Designing a nanobody against a Rhodococcus antitoxin domain protein

The target is a Rhodococcus protein containing an antitoxin Xre/MbcA/ParS-like toxin-binding domain, and the binder is a nanobody.

Target sequence: MLYPNHPDADLRLKALREKVSLIRLPRGLNWEYPAFQFDIAARAVIPIAAYANVDLKAETDPWGALAWWETPIRIAGAQTPLELLARGQLTTRLVDILTAMRRQAM

Starting nanobody: QVQLVETGGGLVQPGGSLRLSCTASGFTFDNFFLTWYRQAPGKQRELVAVINSGNGASNYTDSVRGRFTISRDNTKNMVYLQMNSLKPEDTAVYYCNVVSSDSWGQGTQVTVSS

This is the structural model for those sequences.
Amino acid sequence: MLYPNHPDADLRLKALREKVSLIRLPRGLNWEYPAFQFDIAARAVIPIAAYANVDLKAETDPWGALAWWETPIRIAGAQTPLELLARGQLTTRLVDILTAMRRQAM
Amino acid sequence: QVQLVETGGGLVQPGGSLRLSCTASGFTFDNFFLTWYRQAPGKQRELVAVINSGNGASNYTDSVRGRFTISRDNTKNMVYLQMNSLKPEDTAVYYCNVVSSDSWGQGTQVTVSS
Repeated sequence: MLYPNHPDADLRLKALREKVSLIRLPRGLNWEYPAFQFDIAARAVIPIAAYANVDLKAETDPWGALAWWETPIRIAGAQTPLELLARGQLTTRLVDILTAMRRQAM
Repeated sequence: QVQLVETGGGLVQPGGSLRLSCTASGFTFDNFFLTWYRQAPGKQRELVAVINSGNGASNYTDSVRGRFTISRDNTKNMVYLQMNSLKPEDTAVYYCNVVSSDSWGQGTQVTVSS
């Protein structure tokens, strides 16, 4: 699920100040930020999503990073990384395993 | 606290085969992924293979795909790595691990040399 052009401006500014890795997608003269990267209640970037996005090079290949988040994982019973994130099952170790197994990551 | 013991390494000629074994004790029921890593001299430890303990599904890095097979025996708390068509670049210390563990065993040395 994508947020429209207007993610919480405070969240965007906080992420830029903290230099966290975010997927952003161009839309006309604006940017869209996929919503799964944020904990809106906590007004923060989700730490494990930022961790994964560094390895995925989300800043330079945002479409490739998004594809990874949406691709079913055979060893996880066809769950996507997004589904694992939503269920609270995504850890740094699991991210490292899943990104290392990415055959065409770049 | 997980205890990991790797065995089965040795010296083998290129094209040969070895089977590594790993005994895991203290394994928790919530661990779903069992792994093999390797570390060559002067290099960082790298992932080789992963298996889901529940459904048996596995995956491999490209450098070993088609040559190595990870498997497990839950009744014996064992993880295995069958290594075929070995190449000199497979020379490394091999380690098993479970996803929830930050501790490592001693590893087992595999040396592929003519």

The site comprises a target loop, Arg74 to Gly77, a helical face bearing Arg93, Leu94, Ile97, Ala100, Met101 and Gln104, and the chain's tail, Ala105 and Met106. Numbering runs sequentially along each chain, not by an antibody scheme.

All structures and binding effects here are computed, not measured. Each step mutates the reference, meaning the best design so far.

1. If the binder undergoes Phe33Val + Val99Trp, its complex is predicted to form far less readily. In the reference, Phe33 in CDR1 rests on target Ile75, Ala76 and Leu94, and Val99 in CDR3 lies against target Arg93. The variant has no reliable pose, and neither mutation can be blamed alone.

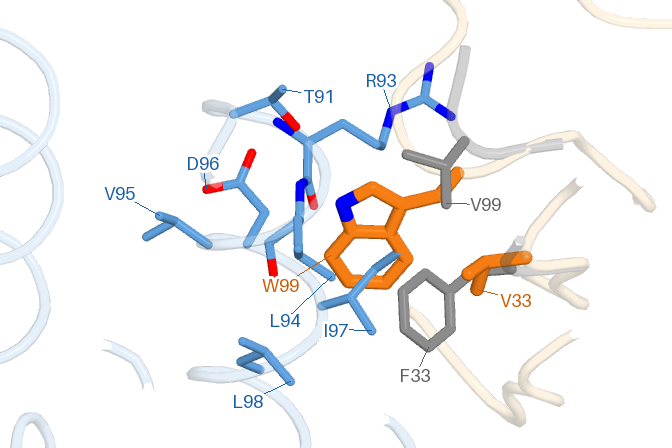
Phe33Val + Val99Trp overlaid on the reference pose near target Arg93, Leu94 and Ile97, with old side chains gray, new ones orange and target residues blue. Here and below, any dashes link polar atoms that lie close in one sampled model; the description keeps to bonds found in a majority of the models.

2. Our model estimates that Val50Gly + Ser101Thr greatly diminishes binding. Val50 in CDR2 touches target Ile75, Ile97 and Met101, while Ser101 in CDR3 hydrogen-bonds through its backbone to target Arg93. No dependable pose remains. Glycine might leave a hydrophobic cavity, though threonine could also contribute.

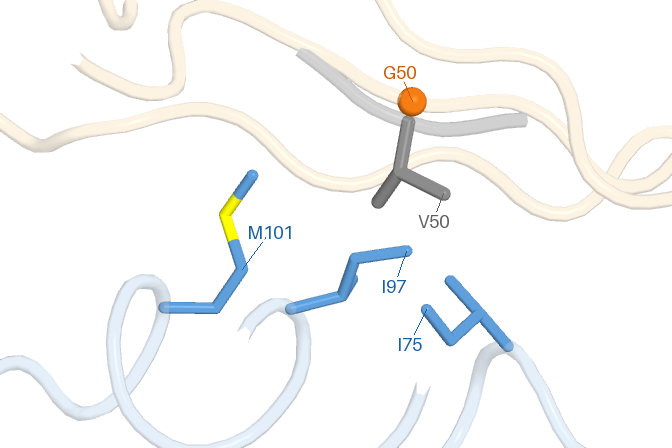
Val50Gly overlaid on the reference pose beside target Ile75, Ile97 and Met101.

3. Predicted binding after Phe32Asp + Ala57Ile improves. Position 32 in CDR1 makes no lasting contact either way. In CDR2, Ala57 reaches only target Ile75, whereas isoleucine also covers Arg74, and binder Asn97 gains a hydrogen bond to target Arg93. Extra packing plausibly helps, but the mutations are not separated. Both enter the reference.

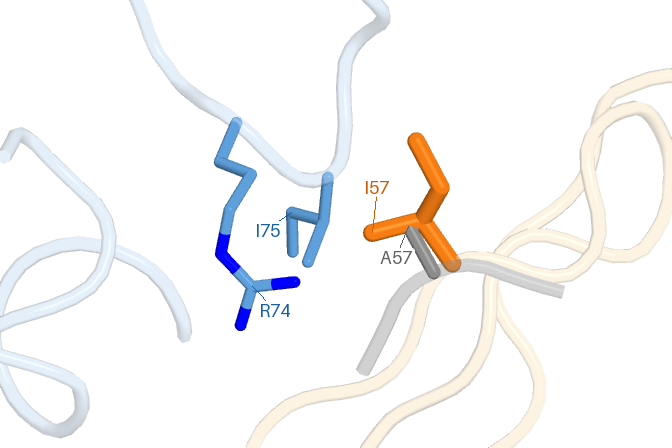
Ala57Ile beside target Arg74 and Ile75.

4. Swapping in Ile57Phe is expected to leave a comparable binder. The ring meets the same target residues, Arg74 and Ile75, so its added bulk apparently buys nothing. Isoleucine stays.

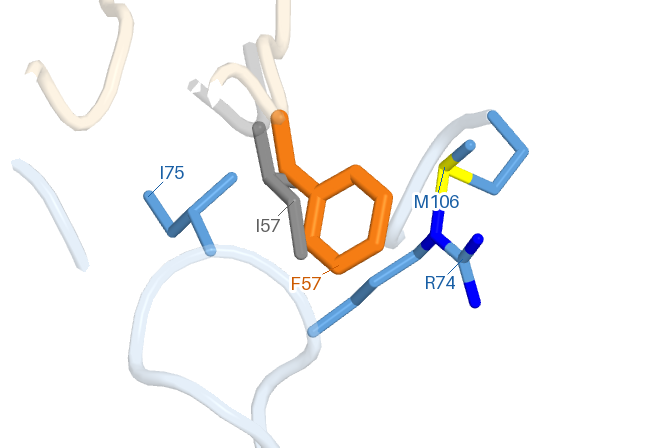
Ile57Phe with target Arg74, Ile75 and Met106.

5. With Asp102Asn, the complex is predicted to form about as readily. This CDR3 residue trades its salt bridge with target Arg93 for a hydrogen bond, and binder Val99 loses touch with target Leu94. A neutral polar partner seems adequate, but the reference keeps aspartate.

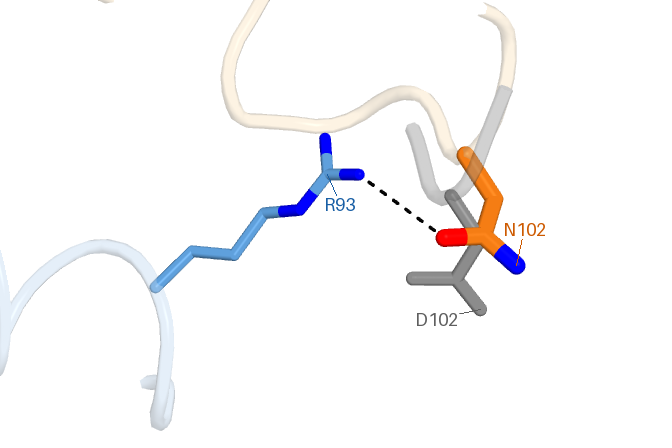
Asp102Asn beside target Arg93.

6. Our model estimates that Phe33Asn sharply diminishes binding. The variant cannot be placed with confidence. A small polar amide is probably a poor substitute for a ring covering the nonpolar target residues Ile75, Ala76 and Leu94.

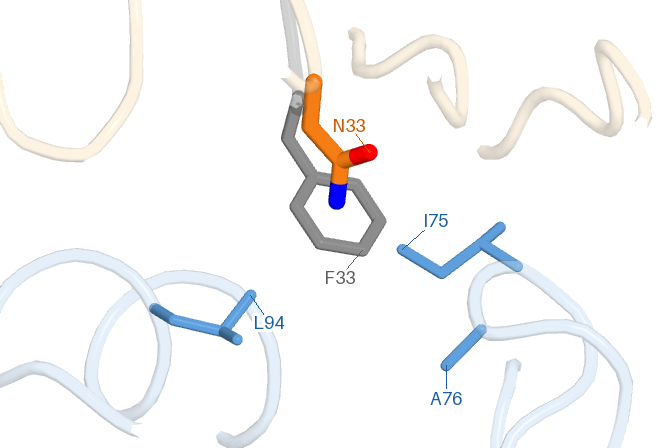
Phe33Asn overlaid on the reference pose near target Ile75, Ala76 and Leu94.

7. Predicted binding after Val50Trp deteriorates severely, leaving no credible pose. Valine sits among target Ile75, Ile97 and Met101, where an indole probably cannot fit. Together with step 2, this suggests a space suited to a compact hydrophobic residue.

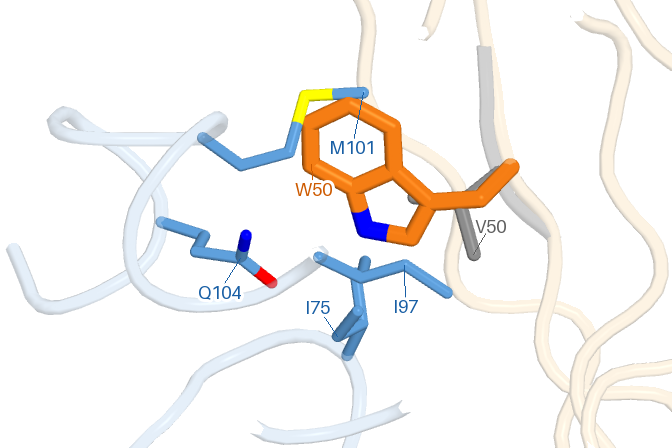
Val50Trp overlaid on the reference pose among target Ile75, Ile97, Met101 and Gln104.

8. Swapping in Phe33Met is expected to leave a weaker binder. Methionine still touches target Ile75, Ala76 and Leu94. Binder Asn55 gains a hydrogen bond to the backbone of target Arg74, but binder Ser58 loses its bond to that residue and binder Val99 leaves target Arg93. A flexible chain may support the interface less well than a rigid ring.

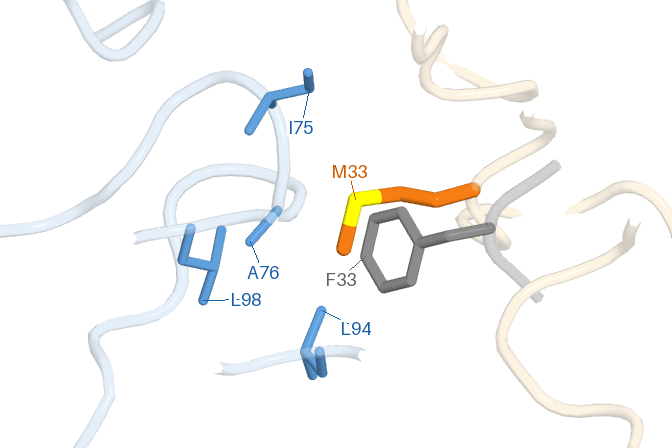
Phe33Met with target Ile75, Ala76 and Leu94.

9. If the binder undergoes Ser58Phe + Val98Asp, its complex is predicted to form far less readily. Ser58 in CDR2 makes a backbone hydrogen bond to target Arg74, while Val98 in CDR3 has no steady contact. The variant's placement is uncertain. Either the new bulk or the new charge could disturb a loop.

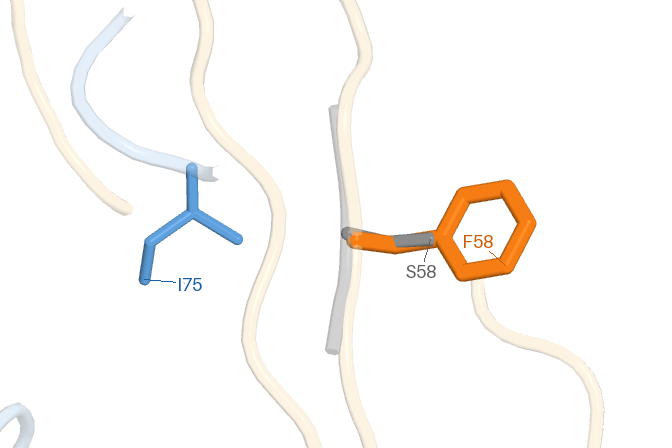
Ser58Phe near target Ile75.

10. Our model estimates that Phe33Val + Val99Arg greatly diminishes binding, and it finds no convincing pose. The ring over target Ile75, Ala76 and Leu94 is gone, and a positive charge replaces the valine lying against target Arg93 and Leu94. Lost packing, repulsion or both may be responsible.

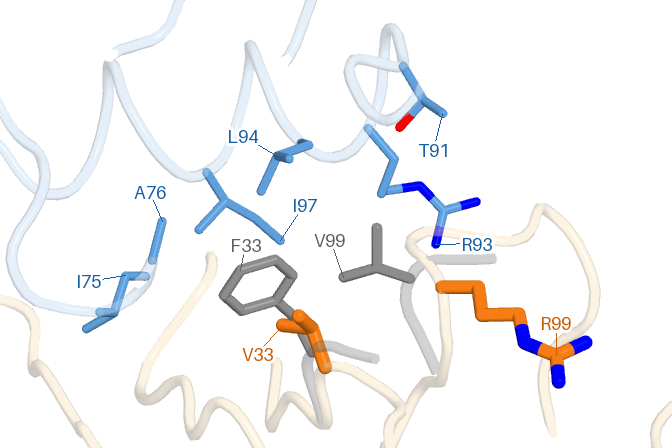
Phe33Val + Val99Arg overlaid on the reference pose near target Ile75, Arg93 and Leu94.

11. Predicted binding after Phe33Tyr + Asn55Leu improves. Tyrosine keeps a ring on target Ile75 and Leu94 but gives up Ala76, and binder Val99 loses target Leu94. Position 55 in CDR2 only grazes target Ile75, Ala76 and Gly77, before and after. These contacts do not explain the gain or assign it to either mutation. Both are carried forward.

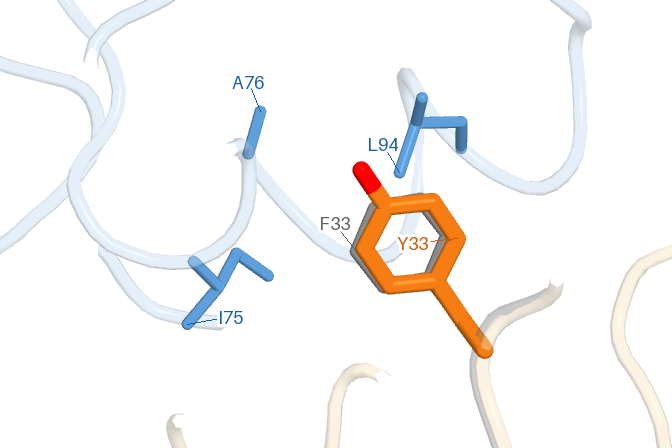
Phe33Tyr with target Ile75, Ala76 and Leu94.

12. Swapping in Asn52His + Val99Trp is expected to leave a much weaker binder. In the reference, Asn52 in CDR2 hydrogen-bonds to the backbone of target Ile75, and Val99 meets target Arg93 through packing and a backbone hydrogen bond. No trustworthy pose emerges, and this step alone cannot separate the two mutations.

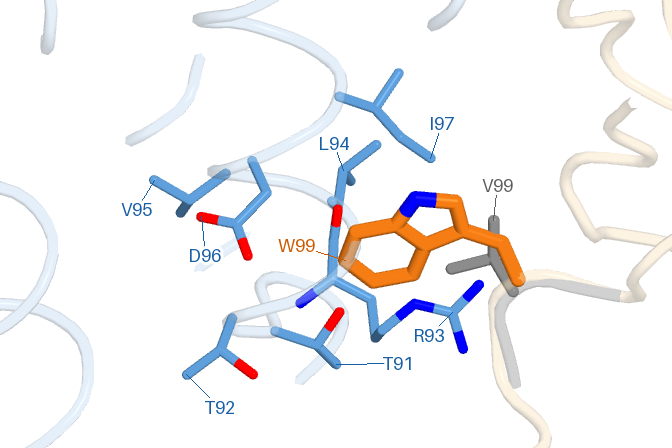
Val99Trp overlaid on the reference pose near target Arg93, Leu94 and Ile97.

13. With Val99Trp alone, the complex is predicted to form more readily. Tryptophan keeps the backbone hydrogen bond to target Arg93 but not the packing, and the pose shifts. Binder Tyr33 gains a backbone hydrogen bond to that arginine and, with binder Thr35, now contacts target Ile97. Binder Leu47 leaves target Ile97 and Met101, and binder Val50 also leaves Met101.

The benefit seems to come from this reseating, and Trp99 joins the reference. The comparison also implicates Asn52His in step 12, perhaps because histidine cannot reproduce asparagine's hydrogen bond.

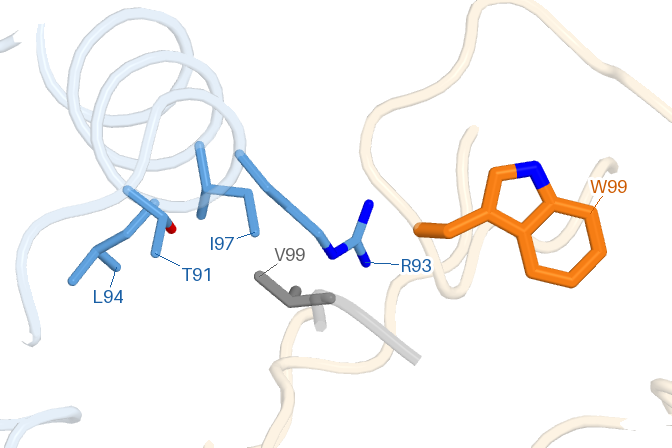
Val99Trp with target Thr91, Arg93, Leu94 and Ile97.

14. Our model estimates that Asp32Asn leaves binding about the same. Neither side chain steadily touches the target, so the charge here seems unimportant. Aspartate stays.

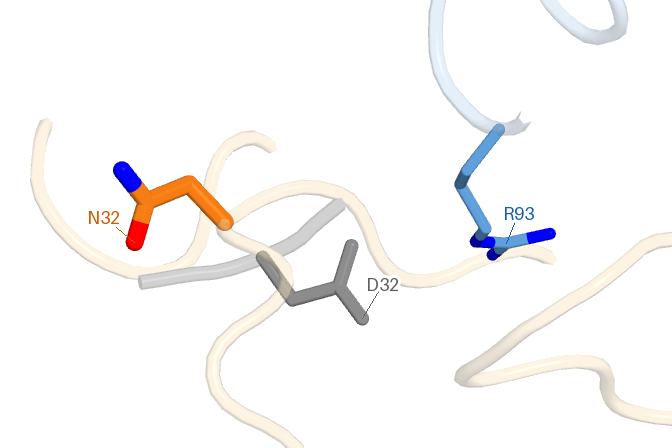
Asp32Asn with target Arg93.

15. Predicted binding after Val50Tyr + Ile57Trp deteriorates severely, with no reliable pose. Val50 lies against target Ile75 and Ile97, and Ile57 against target Arg74 and Ile75. Crowding at position 50 would agree with step 7. Position 57 accepts phenylalanine in step 4, but tryptophan could still be too large.

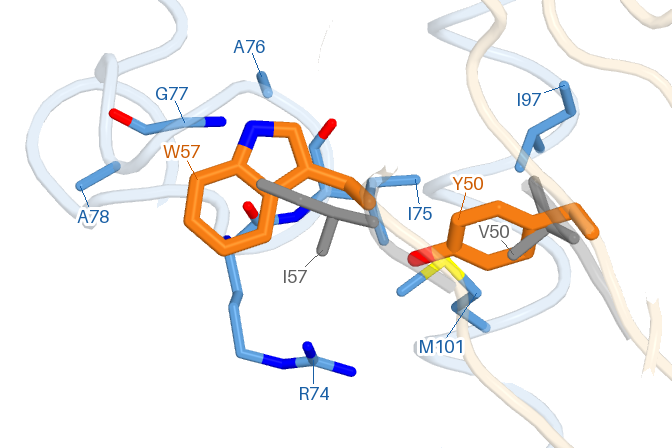
Val50Tyr + Ile57Trp overlaid on the reference pose near target Arg74, Ile75 and Ile97.

16. Swapping in Leu55Ser + Ile57Asn is expected to leave a much weaker binder, whose pose is unresolved. Leu55 merely brushes the target loop, while Ile57 rests on its Arg74 and Ile75. Making both polar probably strips nonpolar cover from that loop, although their shares are unknown.

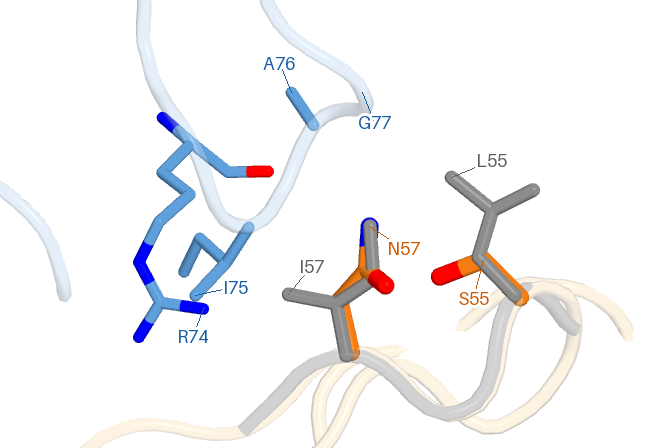
Leu55Ser + Ile57Asn overlaid on the reference pose beside target Arg74 to Gly77.

17. If the binder undergoes Asn59Tyr, its complex is predicted to form far less readily. Asn59 in CDR2 nestles against target Met106 and hydrogen-bonds to its backbone. The variant has no dependable pose, perhaps because the ring breaks that bond and crowds the target's tail.

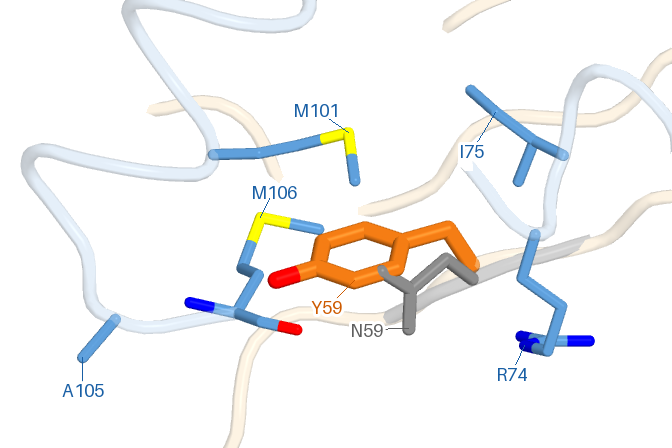
Asn59Tyr overlaid on the reference pose near target Met101, Ala105 and Met106.

The best design is the reference from step 13, carrying Phe32Asp + Phe33Tyr + Asn55Leu + Ala57Ile + Val99Trp. It is predicted to bind far better than the starting nanobody, with moderate confidence in the modelled interface.

Final nanobody: QVQLVETGGGLVQPGGSLRLSCTASGFTFDNDYLTWYRQAPGKQRELVAVINSGLGISNYTDSVRGRFTISRDNTKNMVYLQMNSLKPEDTAVYYCNVWSSDSWGQGTQVTVSS

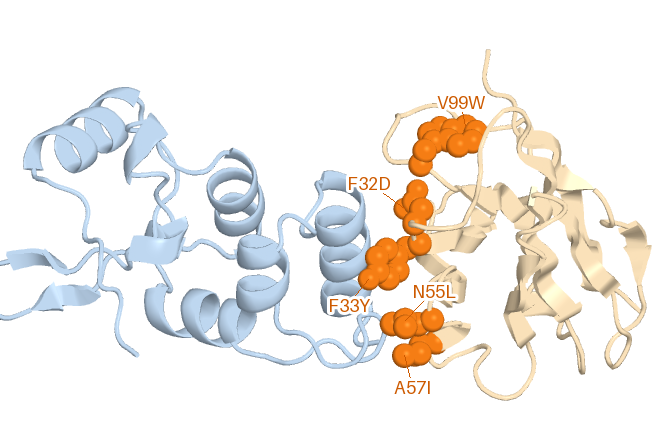
The whole final complex, with the target pale blue, the binder pale orange and side chains that differ from the start as orange spheres.

The predictions favor hydrophobic cover for target Ile75, Leu94 and Ile97. That means an aromatic ring at binder position 33, compact valine at 50, and isoleucine or phenylalanine at 57, with binder Thr35 also meeting target Ile97.

Hydrogen bonds surround this core. Binder Asn52 and Ser58 hold the target loop, and binder Asn59 holds target Met106. Framework Leu47 and Thr61 of the binder also rest on Met106, and Leu47 reaches target Ala100 and Gln104. Target Arg93 bonds with binder Tyr33, Asn97 and Trp99, largely through backbone atoms. Tryptophan is favored at 99, at least alongside Tyr33 and Asn52, while negative charge at binder positions 32 and 102 appears optional.

The predictions argue against small polar or flexible residues at binder position 33, large rings at 50 or 59, histidine at 52, and making 55 and 57 polar together.